# Tuning a nanobody against a DUF4258 protein

The target is a DUF4258 domain-containing protein from Caldilineaceae: MTVKFTLHASRRMVQRRVSEQVVLDTIDSPDDIVIGEMGESIAIRRHLRDEIRVVYEENPDGVYVVFTVIRTRISEQGDD

The starting nanobody, numbered sequentially along its chain, is: QVQLQESGGGLVQAGGSLRLSCAASGRTGDIILMGWFRQAPGKEREFVAAIFLFFDYTKYVDSVKGRFTISRDNSKNTVYLEMNSLKPEDTAVYYCGALVFDDAGRSPRDLTTYWGQGTQVTVSS

Predicted complex (target, then binder):
Amino acid sequence: MTVKFTLHASRRMVQRRVSEQVVLDTIDSPDDIVIGEMGESIAIRRHLRDEIRVVYEENPDGVYVVFTVIRTRISEQGDD
Amino acid sequence: QVQLQESGGGLVQAGGSLRLSCAASGRTGDIILMGWFRQAPGKEREFVAAIFLFFDYTKYVDSVKGRFTISRDNSKNTVYLEMNSLKPEDTAVYYCGALVFDDAGRSPRDLTTYWGQGTQVTVSS
Repeated sequence: MTVKFTLHASRRMVQRRVSEQVVLDTIDSPDDIVIGEMGESIAIRRHLRDEIRVVYEENPDGVYVVFTVIRTRISEQGDD
Repeated sequence: QVQLQESGGGLVQAGGSLRLSCAASGRTGDIILMGWFRQAPGKEREFVAAIFLFFDYTKYVDSVKGRFTISRDNSKNTVYLEMNSLKPEDTAVYYCGALVFDDAGRSPRDLTTYWGQGTQVTVSS
């Protein structure tokens, strides 16, 4: 798996303390994949007490381009 | 925060050509991709073409490959759809869309989609 990060994605990973390995695990073994309005892929995986969302696209060469990484705390009840 | 203005639609005979334009204004530095979608009467909106601005990667629906070309002009924040060898089945309202980073304080949103108002393309047989 070849993965490339936009500058925005790299900043969000630092800001939100999400390692490259967590991103790779989320793309490779997601709990769920959803499709956004513009056709972008969103891989979703639980990590620790958080939900990780990776917004990406796979290009024709098989390269995964990561646009952003979202991390939200899973609440005790009423999970997202 | 981002406004999209389409132009270039019209009536053309089968086999003809049109060029659509989509000018983005507002906070355009946060645009991830821009693309074209179309909707014929009584049908769902369908993807036509997109350009990913960070890597100049383009994507097309199979039915338009070889006939349509998406391109951009970075100096004008404008995306174009050159449509050649038009067919009656290409008749639709064409919408420009943009996927944009959104940090306006809405939790948990990082991204927002903006749409233009649409431009009619009619291909007569």

All structures here are computed, so read every effect on binding as a prediction, not a measurement.

## Step 1: G97→I and P108→Q

Together, G97→I and P108→Q are predicted to be unfavorable for binding. In CDR3, isoleucine packs against target M38, which glycine only grazed, while glutamine gives up a faint touch on target I70. Binder T113 and W115 lose M38, suggesting that the added bulk displaces existing packing. The starting design remains the baseline.

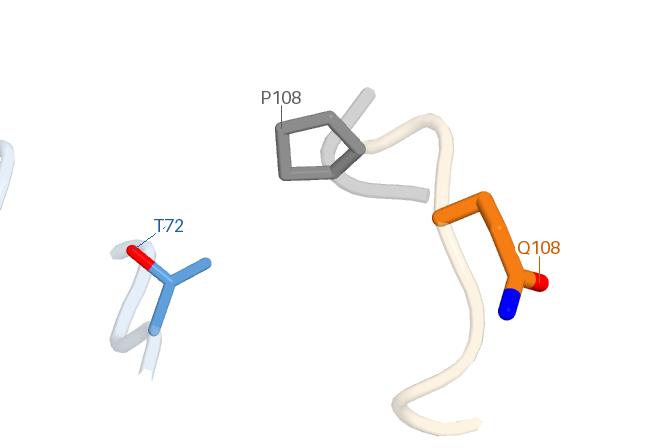
P108→Q near target T72, with the old side chain gray, the new one orange and the target blue. Each close-up shows one of several predicted models, with close polar atoms joined by dashes; the text follows the consensus of the predictions, so the two can differ.

## Step 2: G35→L, F52→E and D110→N

Swapped into the baseline, G35→L, F52→E and D110→N impair predicted binding. The pose shifts and L35 packs against target M38, but uncharged N110 loses aspartate's salt bridges to target R12 and R16. In CDR2, E52 no longer packs against target E57, possibly through charge repulsion. None is kept.

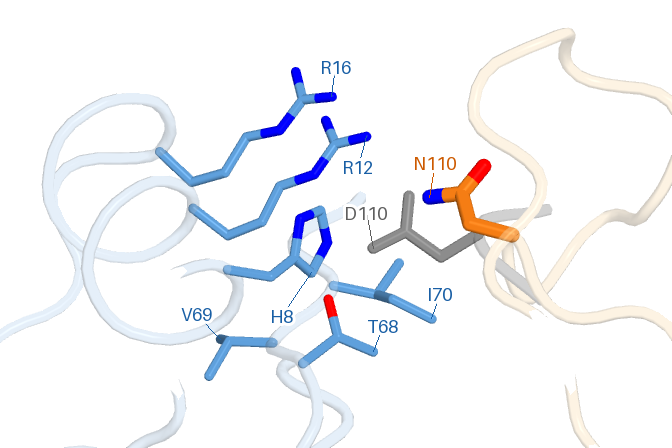
D110→N with target H8, R12, R16 and T68 to I70.

## Step 3: F55→G, Y57→T and G105→L

F55→G, Y57→T and G105→L seem to enhance modeled affinity. CDR2 sheds two aromatic rings and their packing on target V65, N59 and P60, while T57 hydrogen-bonds to target N59 and the E58 backbone. Smaller residues may let the loop settle against this polar strand. In CDR3, L105 brushes target R12 and Q15. All three enter the baseline.

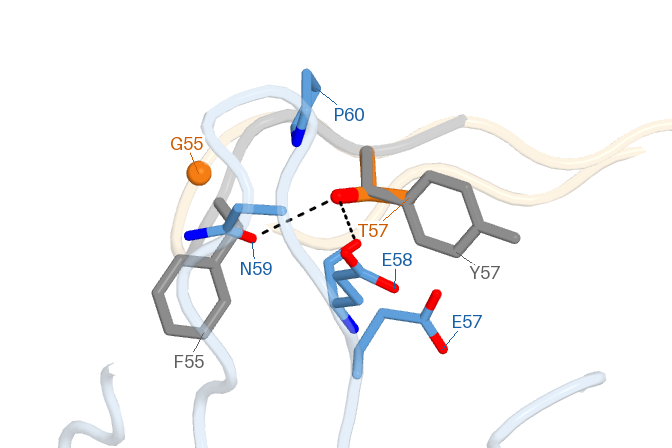
Y57→T and F55→G by target E57 to P60, with the old binder overlaid on the new pose.

## Step 4: A98→P and S107→G

Against the target, the variant with A98→P and S107→G is predicted to perform worse than the baseline. These CDR3 positions lose only marginal contacts, with target M38 and R16, yet the nanobody binds in a different pose. Proline restricts a backbone and glycine loosens it, so altered loop shape is a plausible cause. Both are dropped.

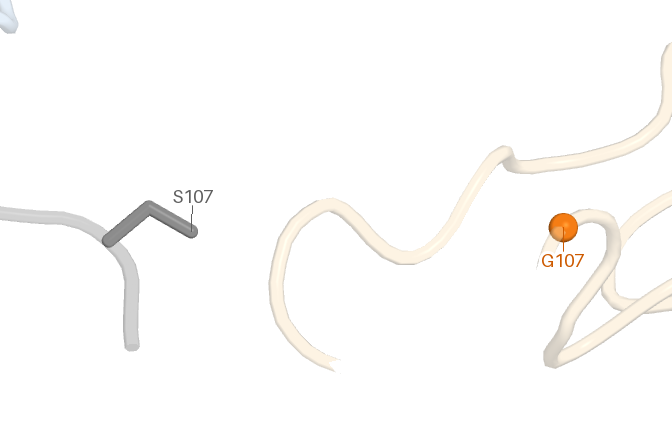
S107→G, with the old binder overlaid on the new pose and no target residue close enough to draw.

## Step 5: F101→L and D102→N

F101→L with D102→N is computed to be favorable for binding. Leucine gives up target T6 but keeps packing against H8 and F67, and N102 retains the backbone hydrogen bond to target R12. Binder A104 gains another to R12, hinting that CDR3 sits better against the helix. Both join the baseline.

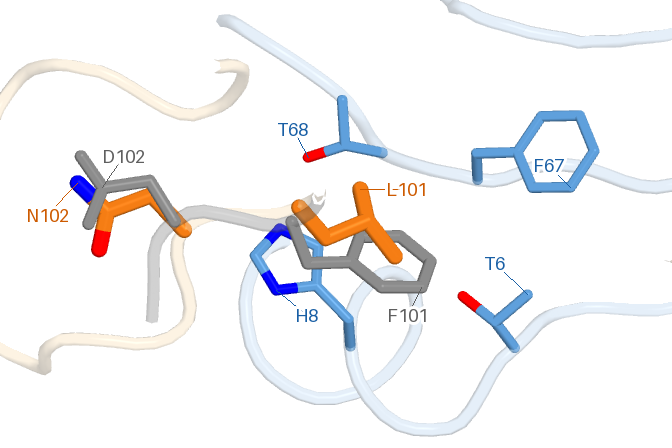
F101→L and D102→N with target T6, H8, F67 and T68.

## Step 6: F52→R, F54→W and T113→W

Introducing F52→R, F54→W and T113→W severely impairs predicted binding. Previously, both CDR2 phenylalanines lay against target F67, and T113 against target M38. The variant cannot be placed reliably, so its contacts explain nothing, though added charge and bulk may disrupt these hydrophobic patches. The baseline stands.

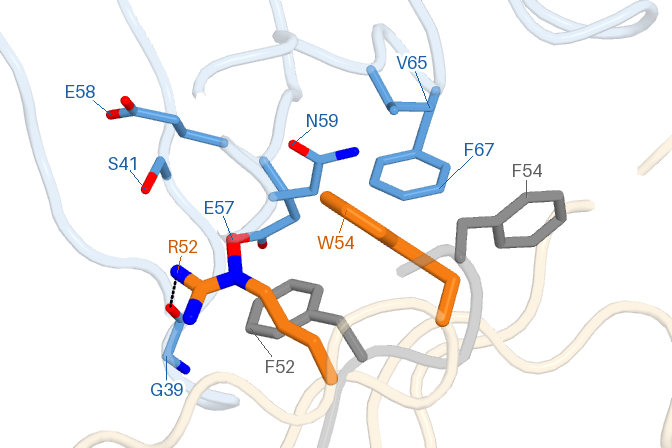
F54→W and F52→R near target G39, S41, E57 to N59, V65 and F67.

## Step 7: F54→I and L111→I

F54→I and L111→I seem to diminish modeled affinity. I54 keeps target F67 and adds V65, while I111 keeps target V55 and adds T68. Binder L33 loses target E40, but these contacts offer no clear reason for the decline. Neither change is kept.

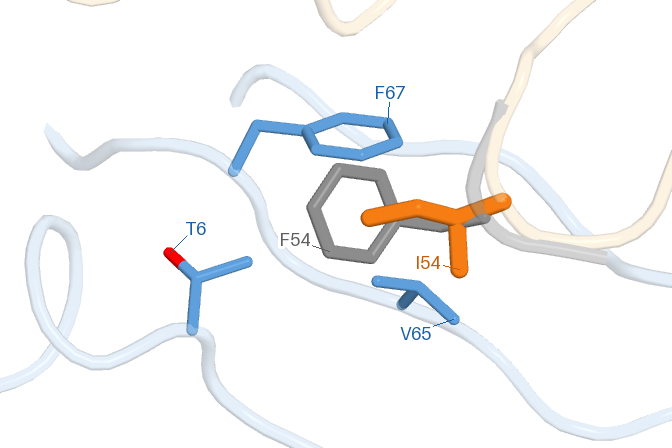
F54→I with target T6, V65 and F67.

## Step 8: I32→F and D56→G

The variant carrying I32→F and D56→G is expected to bind worse than the baseline. In CDR1, the larger F32 reaches target V55 as well as F67. Binder G55, G56 and T57 gain hydrogen bonds to target E57, while binder K59 loses its salt bridge there. Added contacts evidently do not guarantee improvement, and the baseline stays.

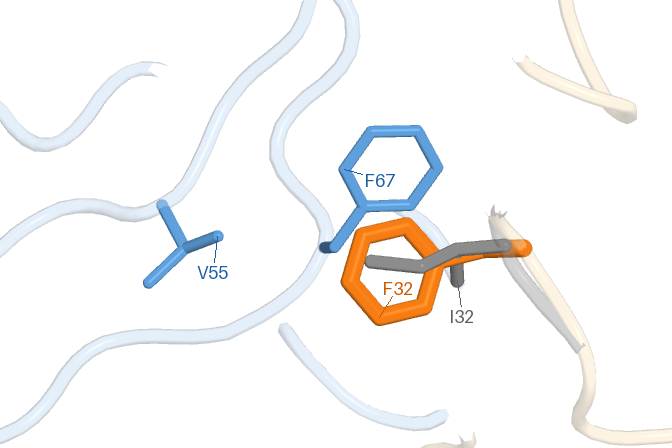
I32→F with target V55 and F67.

## Step 9: N102→R and D103→V

N102→R plus D103→V is unfavorable for predicted binding. R102 preserves the backbone bond to target R12, but V103 trades a hydrogen bond to target H8 and a salt bridge to R11 for packing on H8. Making CDR3 more positive beside an arginine-rich helix may be the cost. Both are discarded.

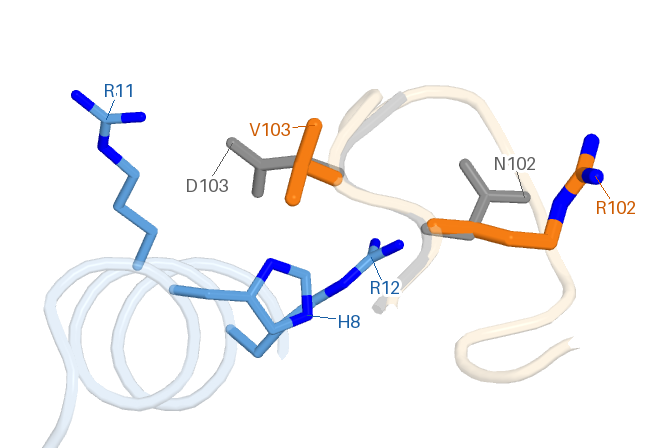
D103→V and N102→R with target H8, R11 and R12.

## Step 10: L101→T, D110→Y and L111→V

Placed in the baseline, L101→T, D110→Y and L111→V sharply weaken predicted binding. The pose shifts, with T101 losing target F67 and V111 losing target V55. Y110 packs against target R53 and I70, abandoning the salt bridges to R12 and R16. Shortening two hydrophobic side chains may leave the target's sheet poorly covered. The baseline is unchanged.

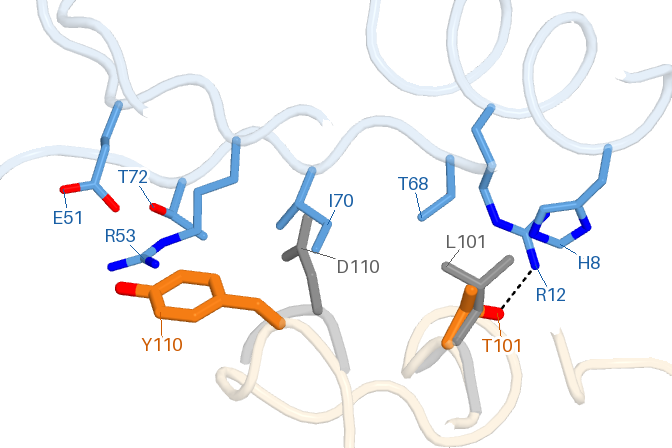
D110→Y and L101→T near target H8, R12, R53, T68 and I70, with the old binder overlaid on the new pose.

## Step 11: F54→I, L105→P and P108→G

F54→I, L105→P and P108→G seem to leave modeled affinity about intact. I54 again packs against target V65 and F67, P105 keeps the backbone bond to target Q15, and G108 still grazes target R16. Isoleucine thus looks tolerable at 54, casting some suspicion on L111→I in step 7. The baseline is retained.

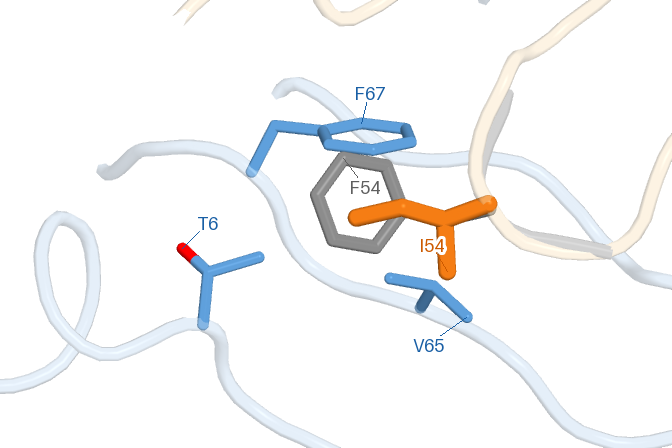
F54→I beside target T6, V65 and F67.

## Step 12: D103→I, A104→E and D110→I

The variant with D103→I, A104→E and D110→I is predicted to perform on par with the baseline. That is despite losing salt bridges to target R11, R12 and R16, and position 104's backbone bond to R12. The pose shifts, and binder D30 gains a hydrogen bond to target H8, which may partly compensate. Neither replaced aspartate appears indispensable, but the changes are not adopted.

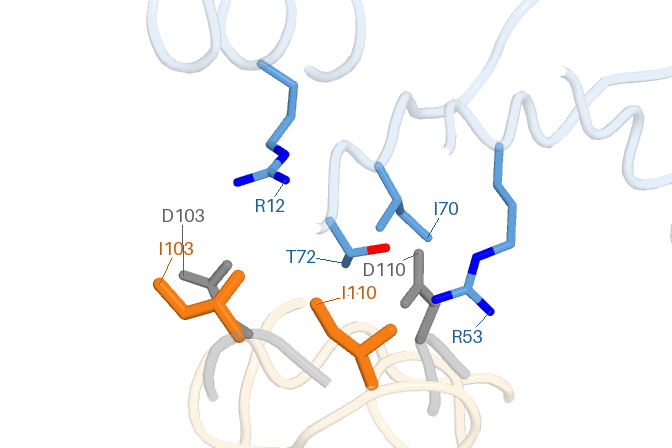
D110→I and D103→I with target R12, R53, I70 and T72, the old binder overlaid on the new pose.

## Step 13: L101→N, N102→Q and S107→K

L101→N, N102→Q and S107→K are predicted to be strongly unfavorable for binding. Polar N101 hydrogen-bonds to the backbone of target F67 instead of packing against that residue. Q102 keeps its bond to target R12 and K107 makes no lasting contact, while binder residues 103 to 105 lose hydrogen bonds to the helix. Leucine may help hold this loop in place. All are rejected.

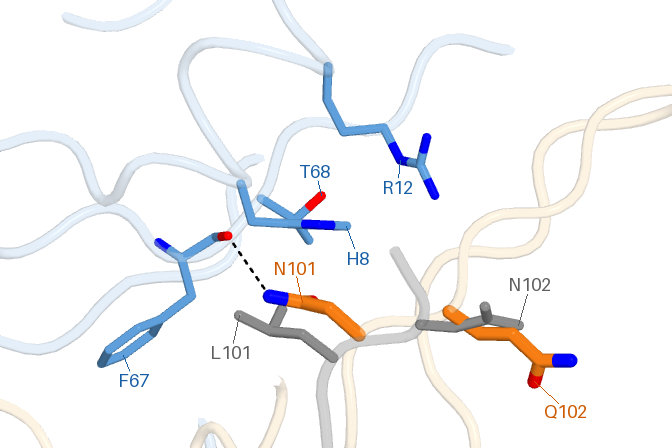
L101→N and N102→Q with target H8, R12, F67 and T68.

## Step 14: G29→S, L33→V and D56→G

Swapped into the baseline, G29→S, L33→V and D56→G boost predicted binding. In CDR1, position 29 still makes no stable contact, and the shorter V33 keeps target M38 while releasing E40. Binder G55 gains a backbone bond to target E57 as binder K59's salt bridge disappears. Removing an acid near E57 may help, although D56→G was also in the weaker step 8 variant. All three carry forward.

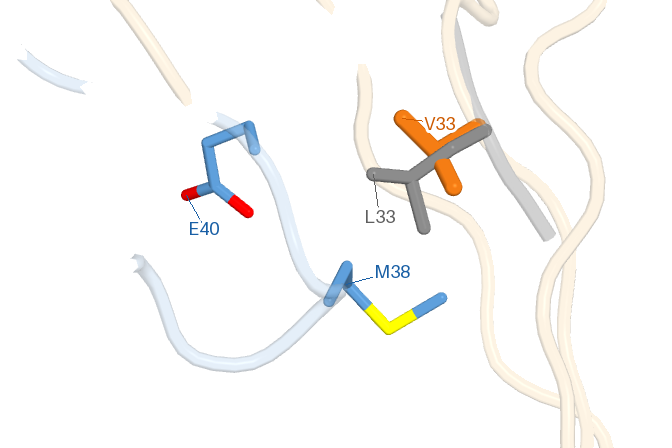
L33→V with target M38 and E40.

## Step 15: L101→G and A104→H

L101→G and A104→H seem to reduce modeled affinity. Lacking a side chain, G101 loses target F67 and only skims H8, while H104 loses the backbone bond to target R12. The result again suggests that position 101 needs hydrophobic bulk. The baseline holds.

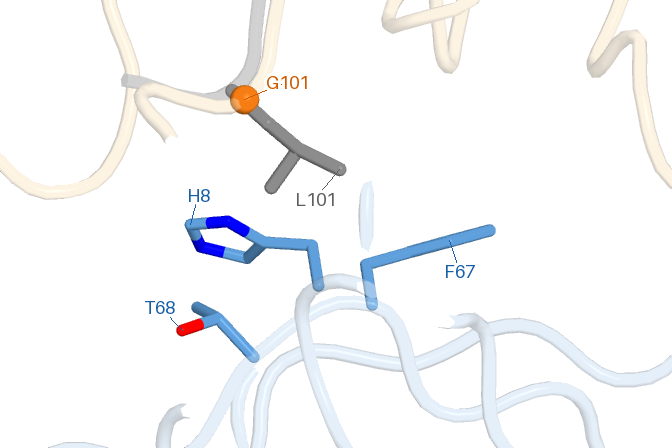
L101→G with target H8, F67 and T68.

## Step 16: V33→T and F54→A

Against the target, the variant with V33→T and F54→A is predicted to perform far worse than the baseline. T33 still packs against target M38, but A54 gives up target T6 and scarcely reaches F67. Binder G55 and T57 also lose hydrogen bonds to target E57, so the ring may have been bracing CDR2. Neither change is kept.

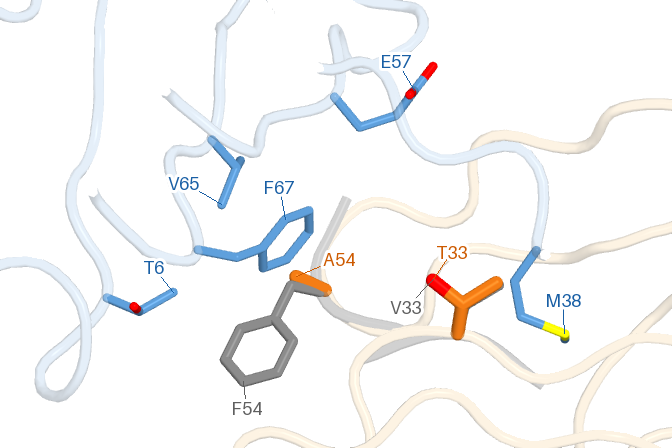
F54→A and V33→T with target T6, M38, E57, V65 and F67.

## The resulting design

The best design combines the changes from steps 3, 5 and 14. It is predicted to bind far better than the start, with a confidently modeled interface.

Its sequence is: QVQLQESGGGLVQAGGSLRLSCAASGRTSDIIVMGWFRQAPGKEREFVAAIFLFGGTTKYVDSVKGRFTISRDNSKNTVYLEMNSLKPEDTAVYYCGALVLNDALRSPRDLTTYWGQGTQVTVSS

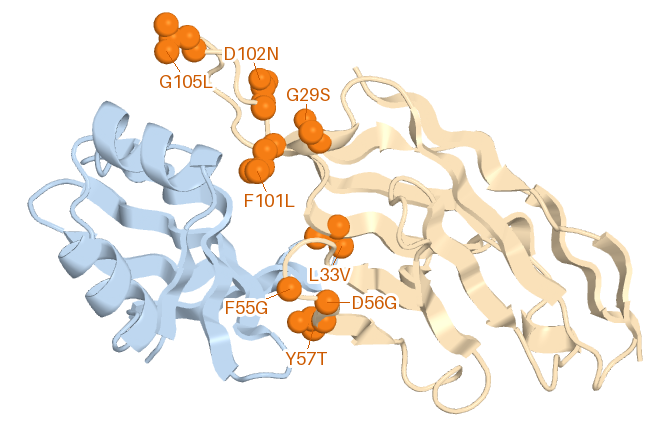
The final complex, with the target pale blue, the binder pale orange and changed side chains as orange spheres.

## What the predictions favor

Changes always came in groups, so preferences at single positions are inferences.

The predictions favor hydrophobic cover for the target's sheet. Binder I32, F52, F54 and L101 surround target F67, and binder L111 covers V55. Leucine suits position 101, while phenylalanine or perhaps isoleucine suits 54. Binder V33, F37 and L99 enclose target M38.

Along target E57 and E58, small CDR2 residues are favored, with G55 and T57 supplying hydrogen bonds. On the target's helix, binder residues 102, 104 and 105 bond through their backbones to R12 and Q15. Binder D103 and D110 complement the helix's arginines, although a shifted pose manages without them.

The predictions argue against polar residues or glycine at 101, alanine at 54 and charge at 52. Extra bulk near target M38, proline at 98 and added positive charge in CDR3 are also best avoided, as each appears only in variants predicted to bind more weakly.